# Substitutions in a minibinder against a Mut7-C RNase domain protein

The surface covered by the binder ran from an exposed strand edge to a hydrophobic helical patch on one side and an aromatic loop, bordered by arginines, on the other. It belonged to a Mut7-C RNase domain-containing protein from Atribacterota. All structures here, and all gains, losses and neutral effects, were computational estimates rather than measurements.

Target sequence: MRFLADCMLGKLTRWLRILGYDVAYFRNMEDRKLLAIARLEGRILLTKDKALAASGRESAYYVKANSLPEQLLELKQAFGLSFSLPPRCPFCNETLEEISPEEARKNLPLFVALSFTTFRRCPSCQRTFWPGTHWQRIHRLCQEFLGESPSSIQEDFNSG

Starting binder: QYFMASKNDEPLRRAANAMFEALLEAVGDDERKRARVIEFMNELYEEALGPLMERELEEAERRQ

Modelled complex:
Amino acid sequence: MRFLADCMLGKLTRWLRILGYDVAYFRNMEDRKLLAIARLEGRILLTKDKALAASGRESAYYVKANSLPEQLLELKQAFGLSFSLPPRCPFCNETLEEISPEEARKNLPLFVALSFTTFRRCPSCQRTFWPGTHWQRIHRLCQEFLGESPSSIQEDFNSG
Amino acid sequence: QYFMASKNDEPLRRAANAMFEALLEAVGDDERKRARVIEFMNELYEEALGPLMERELEEAERRQ
Repeated sequence: MRFLADCMLGKLTRWLRILGYDVAYFRNMEDRKLLAIARLEGRILLTKDKALAASGRESAYYVKANSLPEQLLELKQAFGLSFSLPPRCPFCNETLEEISPEEARKNLPLFVALSFTTFRRCPSCQRTFWPGTHWQRIHRLCQEFLGESPSSIQEDFNSG
Repeated sequence: QYFMASKNDEPLRRAANAMFEALLEAVGDDERKRARVIEFMNELYEEALGPLMERELEEAERRQ
């Protein structure tokens, strides 16, 4: 499932990319061009503009929710999204590569490299990414109490 | 939430490493205290890094 988001949905774009979804984003583009690109590339246009969503028919979706956590839940239900995908770069929209802790620590403080085992890098912008201490804690609680995948707990966690 | 090394965070990274080394020296070989220093440094670094990341994301979005 591939998306295109309008300028009002920048934060949603970042989070969908981190959750592994291909989301194109254009801040200053005409509605007609947004919809044309969505159709040409087989993307669903996500928008807060009811009229644009209506004119797009099956190629557009009106996002009703106003808060990010509710928007993510809305999209999960509407499109059956999986939240277990490999993350994409929120800047470049490219799938992040796994890299070794040894490679990662070249750009990180030692205490980060000692604390995490999973590091990733964007092949386009070369930024290094790692999960925060808050994410690691949620994952552990999920394993200890519920036996659930981190995807379920992640939805409750994303209010930041 | 995922965190990233910023292209512009080298001064922050160096300062954080220096602080980390000083704190480890102060607590010595006590493994419990050393683990708490590591946890504290990560939490502090994430607090400082968050605004830098947000600013970089906003700048990137303005160009799209």

The 64-residue binder paired a short strand with target T128 and W130. Its first helix lay against target P109 and F111, while its second ran from F111 past W130 to F91 and R14. Each candidate was built from, and compared with, the best design so far, called the incumbent. Substitutions were carried forward only when a candidate replaced it.

## Candidate 1: F3M/L57A

Binder F3, in the strand, touched target W130 and G132, and L57, in the second helix, touched target R14, P90 and F91. The pair was predicted to be harmful. M3 kept the backbone hydrogen bond to W130 but lost G132, and A57 no longer reached P90. Thinner packing at either site could have been responsible.

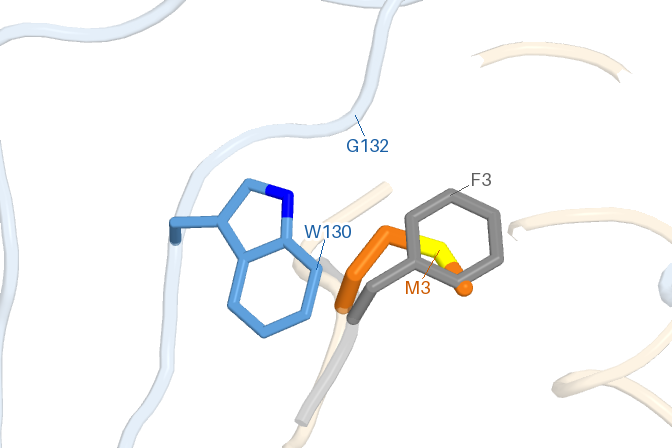
F3M beside target W130 and G132, with the old side chain gray, the new one orange and target residues blue, as in all close-ups. Each close-up shows one of several predicted models, with close polar atoms joined by dashes; the text follows the consensus of the predictions, so the two can differ.

## Candidate 2: F3M/Y45F

F3M was next combined with a substitution at Y45, which lay in the second helix against target P109, F111, V112 and W130. Predicted binding was reduced. F45 retained those neighbors, whereas M3 again lost target G132. This cast suspicion on methionine, although the missing tyrosine hydroxyl may also have mattered.

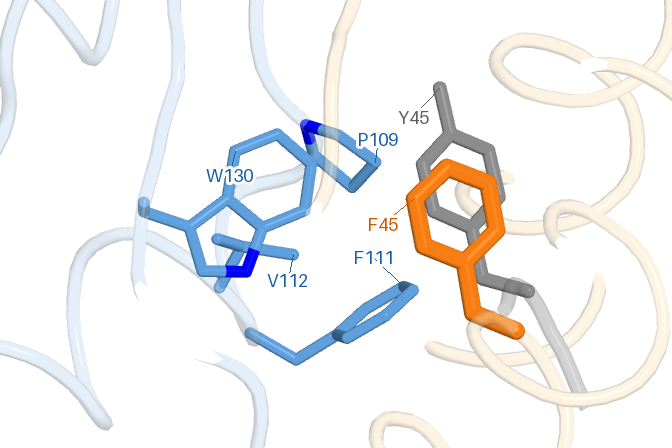
Y45F among target P109, F111, V112 and W130.

## Candidate 3: A5R/Y45R

Binder A5 touched target N107 and paired with the backbone of T128, while Y45 occupied the hydrophobic patch. This candidate was a far poorer predicted binder. It could not be placed reliably, so its contacts were unknown. Arginine may have crowded the strand or brought an unpaired charge into nonpolar surroundings.

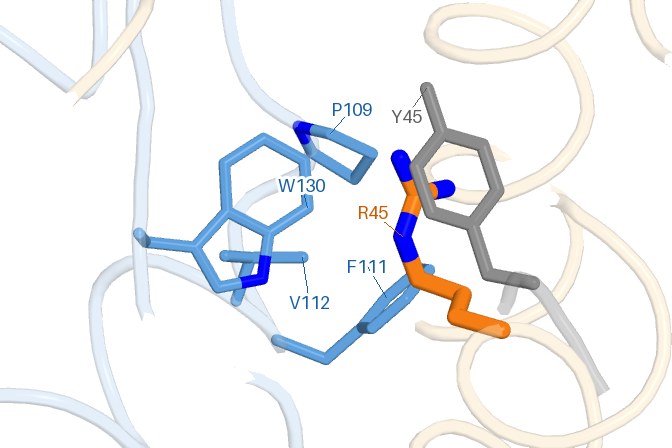
Y45R laid onto the earlier design's pose, with target P109, F111, V112 and W130.

## Candidate 4: Y2W/L57Y

Binder Y2 rested on target F129, W130 and P131, and L57 sat beside target P90 and F91. Predicted binding was essentially unchanged, and the incumbent stayed. W2 moved to target W15 and P87, binder M4 gained a backbone bond to W130, and Y57 kept leucine's partners. The strand seemed to shift, exchanging contacts without net benefit.

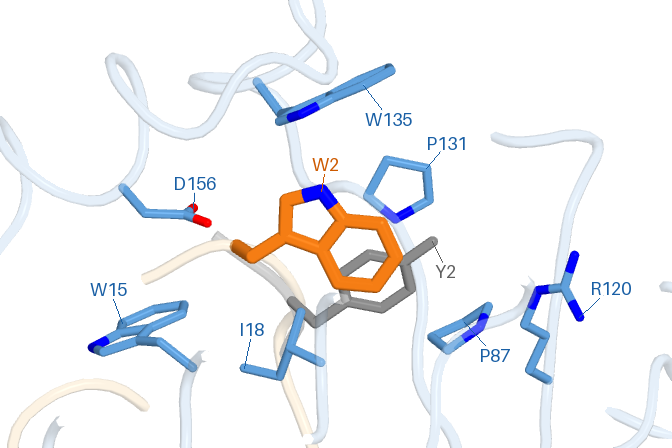
Y2W with target residues including W15, P87, P131 and W135.

## Candidate 5: R13W/N17W/Y45L

In the first helix, R13 lay along target N107, L108 and P109, and N17 hydrogen-bonded to the backbone of target L110. Binder Y45 met the same region from the second helix. The substitutions were predicted to diminish binding greatly. No dependable arrangement emerged; excess tryptophan bulk, a lost hydrogen bond and removal of the ring at 45 were all possible causes.

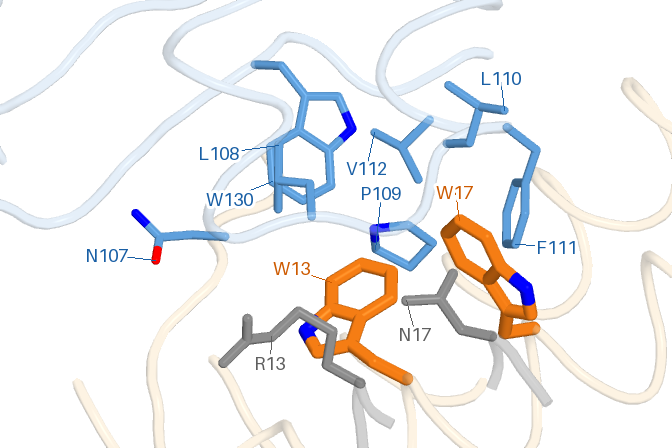
R13W and N17W near target N107 through V112 and W130.

## Candidate 6: Q1W/Y2E

Binder Q1 made a backbone hydrogen bond with target G132, and Y2 covered target F129 through P131. Together the substitutions were predicted to be harmless, but were not kept. W1 reached target I18, P87 and P90, and E2 touched target H134, while binder F3 and A5 lost their backbone pairing. New hydrophobic contact may have offset the loosened strand.

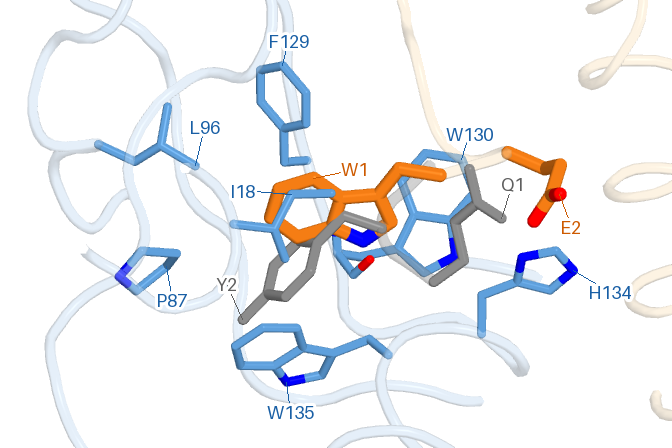
Q1W and Y2E, with the old binder laid onto the new pose, near target I18, P87, W130 and H134.

## Candidate 7: Y2W/G50P/L57Y

This candidate repeated the substitutions of candidate 4 and added proline at G50, a second-helix position with no persistent target partner. Predicted binding was sharply reduced. W2 lay on target R120 and F129 through P131, while Y57 retained only target F91. The comparison implicated proline in this background, perhaps because it lacks a backbone amide hydrogen and can bend a helix.

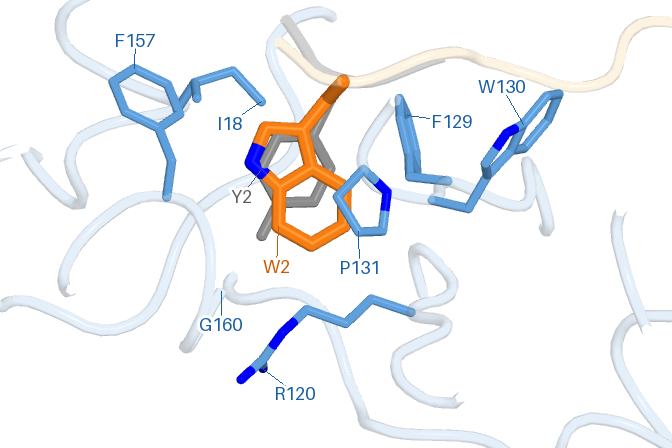
Y2W with target residues including R120, F129, W130 and P131.

## Candidate 8: F3Y/F20Y/L57A

Binder F20, in the first helix, touched target L110, F111 and L114; F3 adjoined target W130, and L57 target P90. The result was a poorer predicted binder. Y3 hydrogen-bonded to target R120 as the strand rearranged, Y20 lost L114, and A57 lost P90. The new bond apparently could not compensate for the other disturbances.

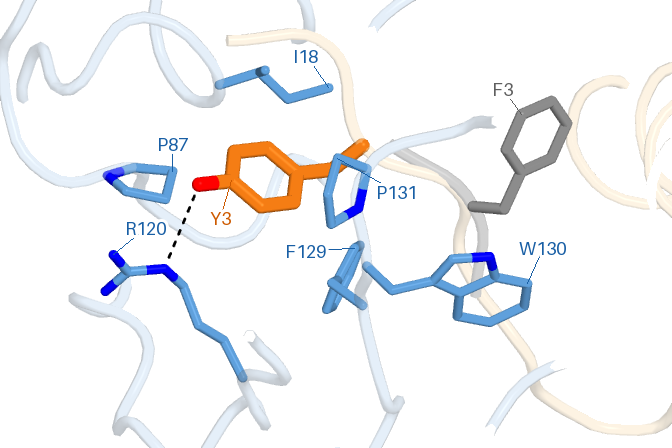
F3Y, with the old binder laid onto the new pose, near target P87, R120, F129 and W130.

## Candidate 9: Q1M/M4F/L57Y

Binder M4 sat among target F91, R127 and F129, with L57 also against F91 and Q1 bonded to target G132. The combination was predicted to boost binding and became the incumbent. M1 touched target W15, while F4 and Y57 kept their predecessors' partners. Aromatic rings may have enclosed F91 more snugly, although no substitution could be credited alone.

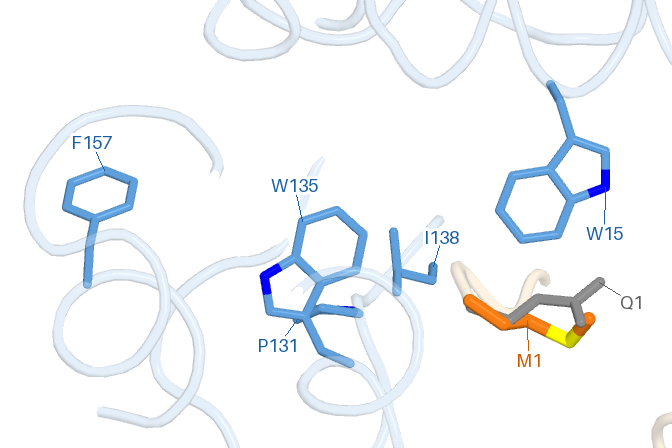
Q1M with target residues including W15, P131, W135 and I138.

## Candidate 10: M1F/R13N/E46S

In the new incumbent, M1 touched target W15, R13 spanned target N107 through P109, and E46, in the second helix, hydrogen-bonded to the side chain and backbone of target T133. Changing them was predicted to be harmful. F1 kept W15, and N13 bonded to the N107 backbone but lost L108. S46 made no lasting contact, probably because serine was too short.

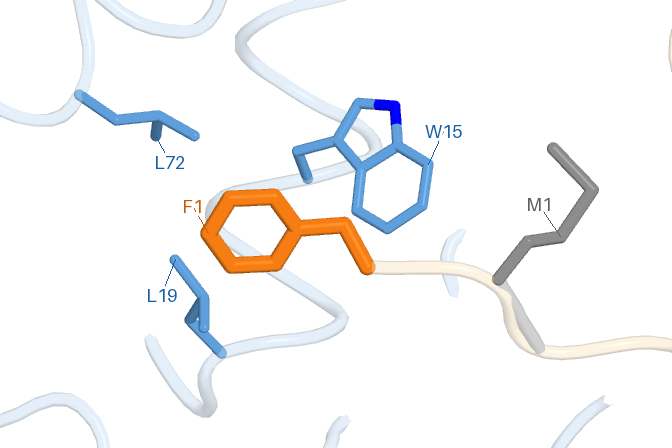
M1F, with the old binder laid onto the new pose, near target W15, L19 and L72.

## Candidate 11: F20V/Y57D

Binder F20 covered target L110, F111 and L114, and Y57 covered target R14, P90 and F91. Predicted binding was greatly reduced. V20 reached only F111. D57 formed a salt bridge with R14, but binder E61 lost its own. Exchanging one ion pair for another presumably did little to replace the aromatic packing.

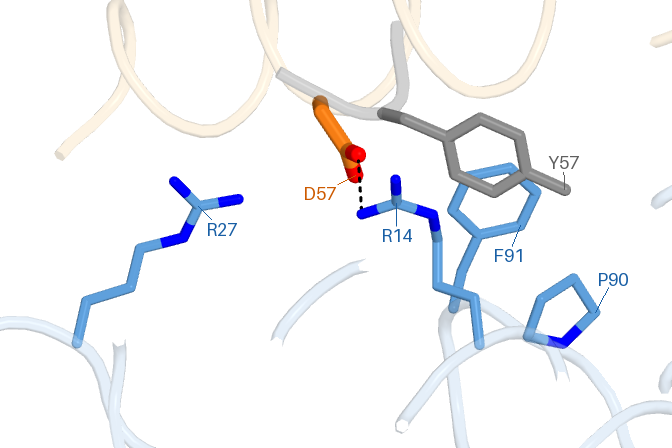
Y57D beside target R14, R27, P90 and F91.

## Candidate 12: E46S/Y57M

Binder E46 held target T133, while Y57 leaned against target R14, P90 and F91. Their replacement was predicted to diminish binding. S46 only grazed target T133 and H134; M57 kept the tyrosine's neighbors, although binder E54 lost its salt bridge to R14. As in candidate 10, the missing T133 hydrogen bonds were a plausible cost.

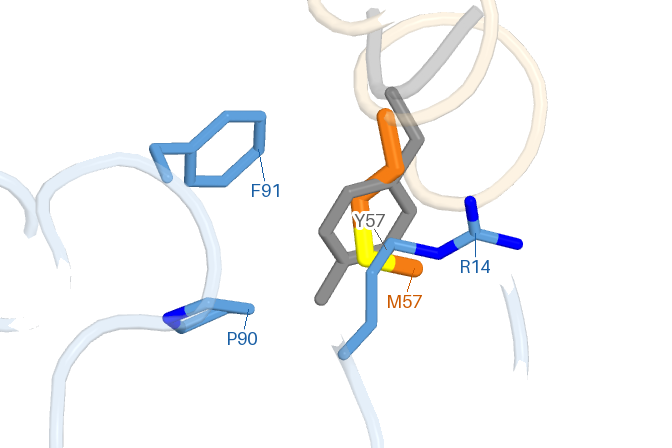
Y57M against target R14, P90 and F91.

## Candidate 13: F4Y/E58Q

Binder F4 lay among target F91, R127 and F129, whereas E58, in the second helix, merely brushed target R14. Predicted binding was about the same, and neither substitution was retained. Both new residues kept the old contacts, suggesting room for a hydroxyl at position 4 and little need for charge at 58.

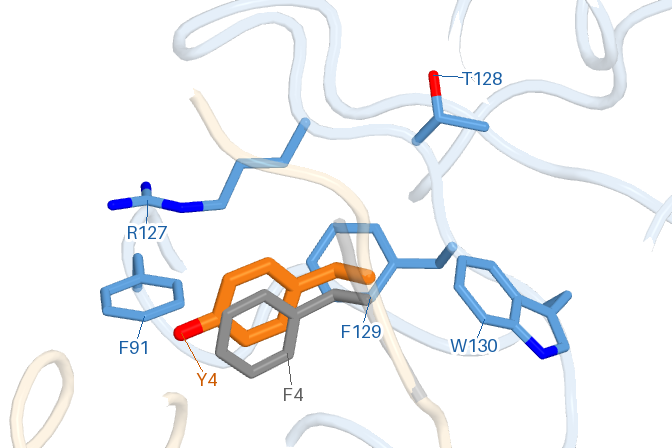
F4Y with target F91 and R127 through W130.

## Candidate 14: F3L/K7R/F20L

Binder F3 touched target W130 and G132, K7 sat near the like charge of target R127, and F20 reached target L110, F111 and L114. The set was predicted to be very harmful. L3 kept its partners, R7 had no consistent partner, and L20 lost L114. These modest changes did not explain so large an effect, though leucine may have filled both aromatic sites less fully.

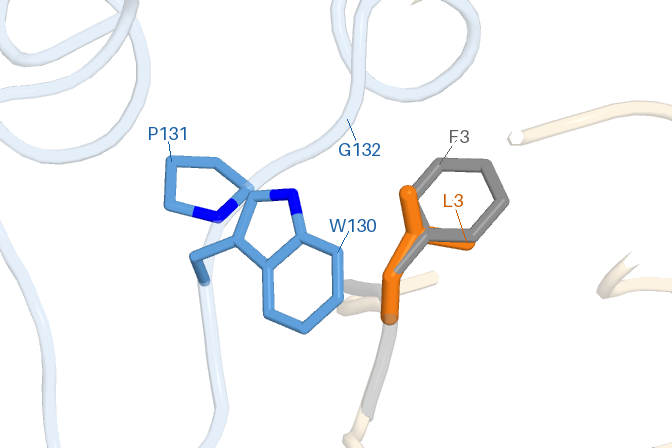
F3L beside target W130, P131 and G132.

## Candidate 15: F3M/Y45M/E54R

Binder F3 and Y45 both touched target W130, and E54, in the second helix, formed a salt bridge with target R14. This was a poorer predicted binder than the incumbent. M3 lost target G132, M45 lost target P109, and R54 exchanged the salt bridge for a bond to the backbone of target S159. Ring removal and charge reversal could each have contributed.

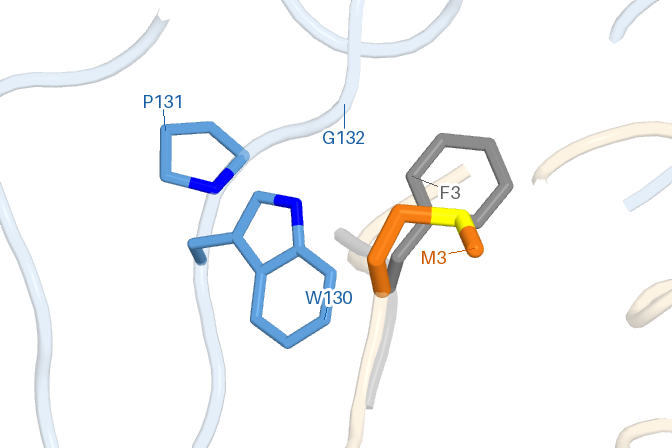
F3M with target W130, P131 and G132.

## Candidate 16: R13M/E46N/E56D

Binder R13 lay along target N107 through P109, E46 bonded to target T133, and E56 touched target F91 and paired with R127. Predicted binding was strongly reduced. M13 and D56 preserved their contacts, but N46 scarcely reached T133, and binder Y45 lost target W130. Shortening residue 46 was again a likely contributor, though never tested alone.

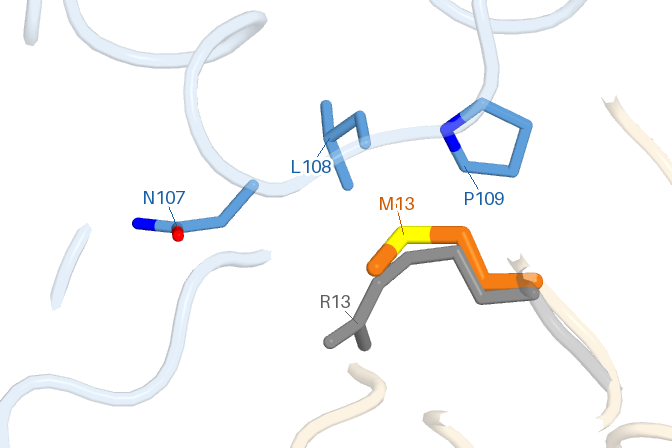
R13M along target N107, L108 and P109.

## Candidate 17: N17D/G50P

Binder N17 touched target P109 and bonded to the L110 backbone, while G50 had no regular contact. Predicted binding was improved, making this the incumbent. D17 kept both interactions and added a salt bridge to target R105. P50 stayed off the interface, but binder E61 gained a salt bridge with target R27. Better charge pairing was a plausible cause; given candidate 7, proline's effect either depended on its background or was outweighed here.

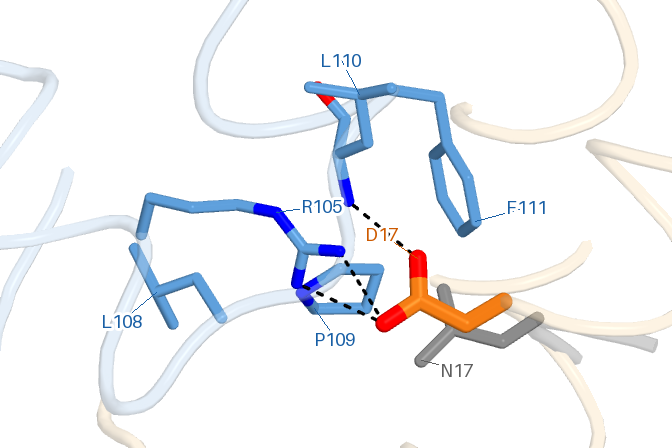
N17D near target R105 and L108 through F111.

## Candidate 18: D9T/R62L

Neither D9, in the binder's first helix, nor R62, near the end of its second, consistently met the target. The pair was predicted to be helpful and was kept. T9 remained out of contact and L62 just brushed target R27, while binder Y2 regained target W135 and S6 met target R127. Direct contacts offered little explanation; an effect on the binder's own conformation was possible.

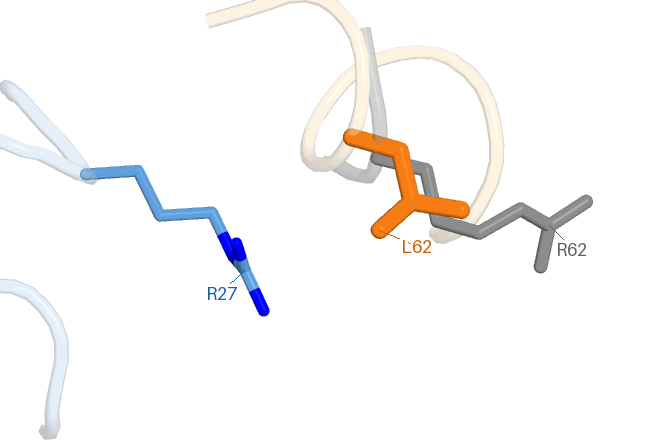
R62L beside target R27.

## The design carrying Q1M/M4F/D9T/N17D/G50P/L57Y/R62L

Candidate 18 was the best design overall, a far better predicted binder than the start, with a confidently modelled interface.

Final sequence: MYFFASKNTEPLRRAADAMFEALLEAVGDDERKRARVIEFMNELYEEALPPLMEREYEEAELRQ

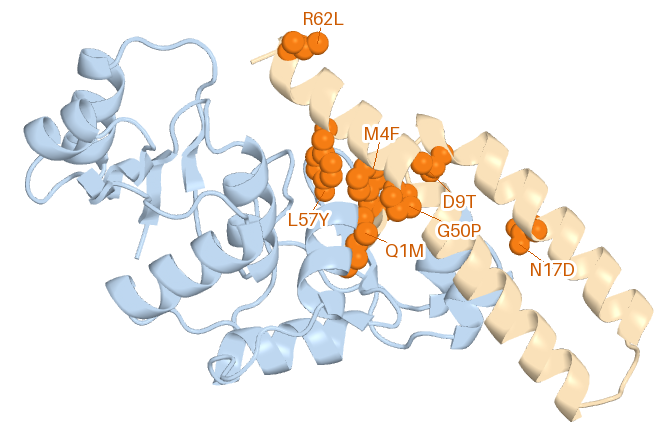
The final complex, with the target pale blue, the binder pale orange and side chains that differ from the start as orange spheres.

The predictions favored a binder strand paired through positions 3 and 5 with target W130 and T128, supported by aromatic side chains. These were F3 against target W130 and G132, F20 and Y45 around target F111, and phenylalanine or tyrosine at 4 with Y57 around target F91. Binder positions 1 and 2 accepted more variety, sometimes by rearranging the strand.

Around this core, the predictions favored acidic residues: E46 long enough to hydrogen-bond with target T133, and D17, E54, E56 and E61 facing target R105, R14, R127 and R27, respectively. They disfavored candidates that removed the rings at 3, 20, 45 or 57, shortened residue 46, or reversed the charge at 54, and they supported proline at 50 only in one background. Because substitutions always came in groups, these preferences remained inferences, strongest where different candidates agreed.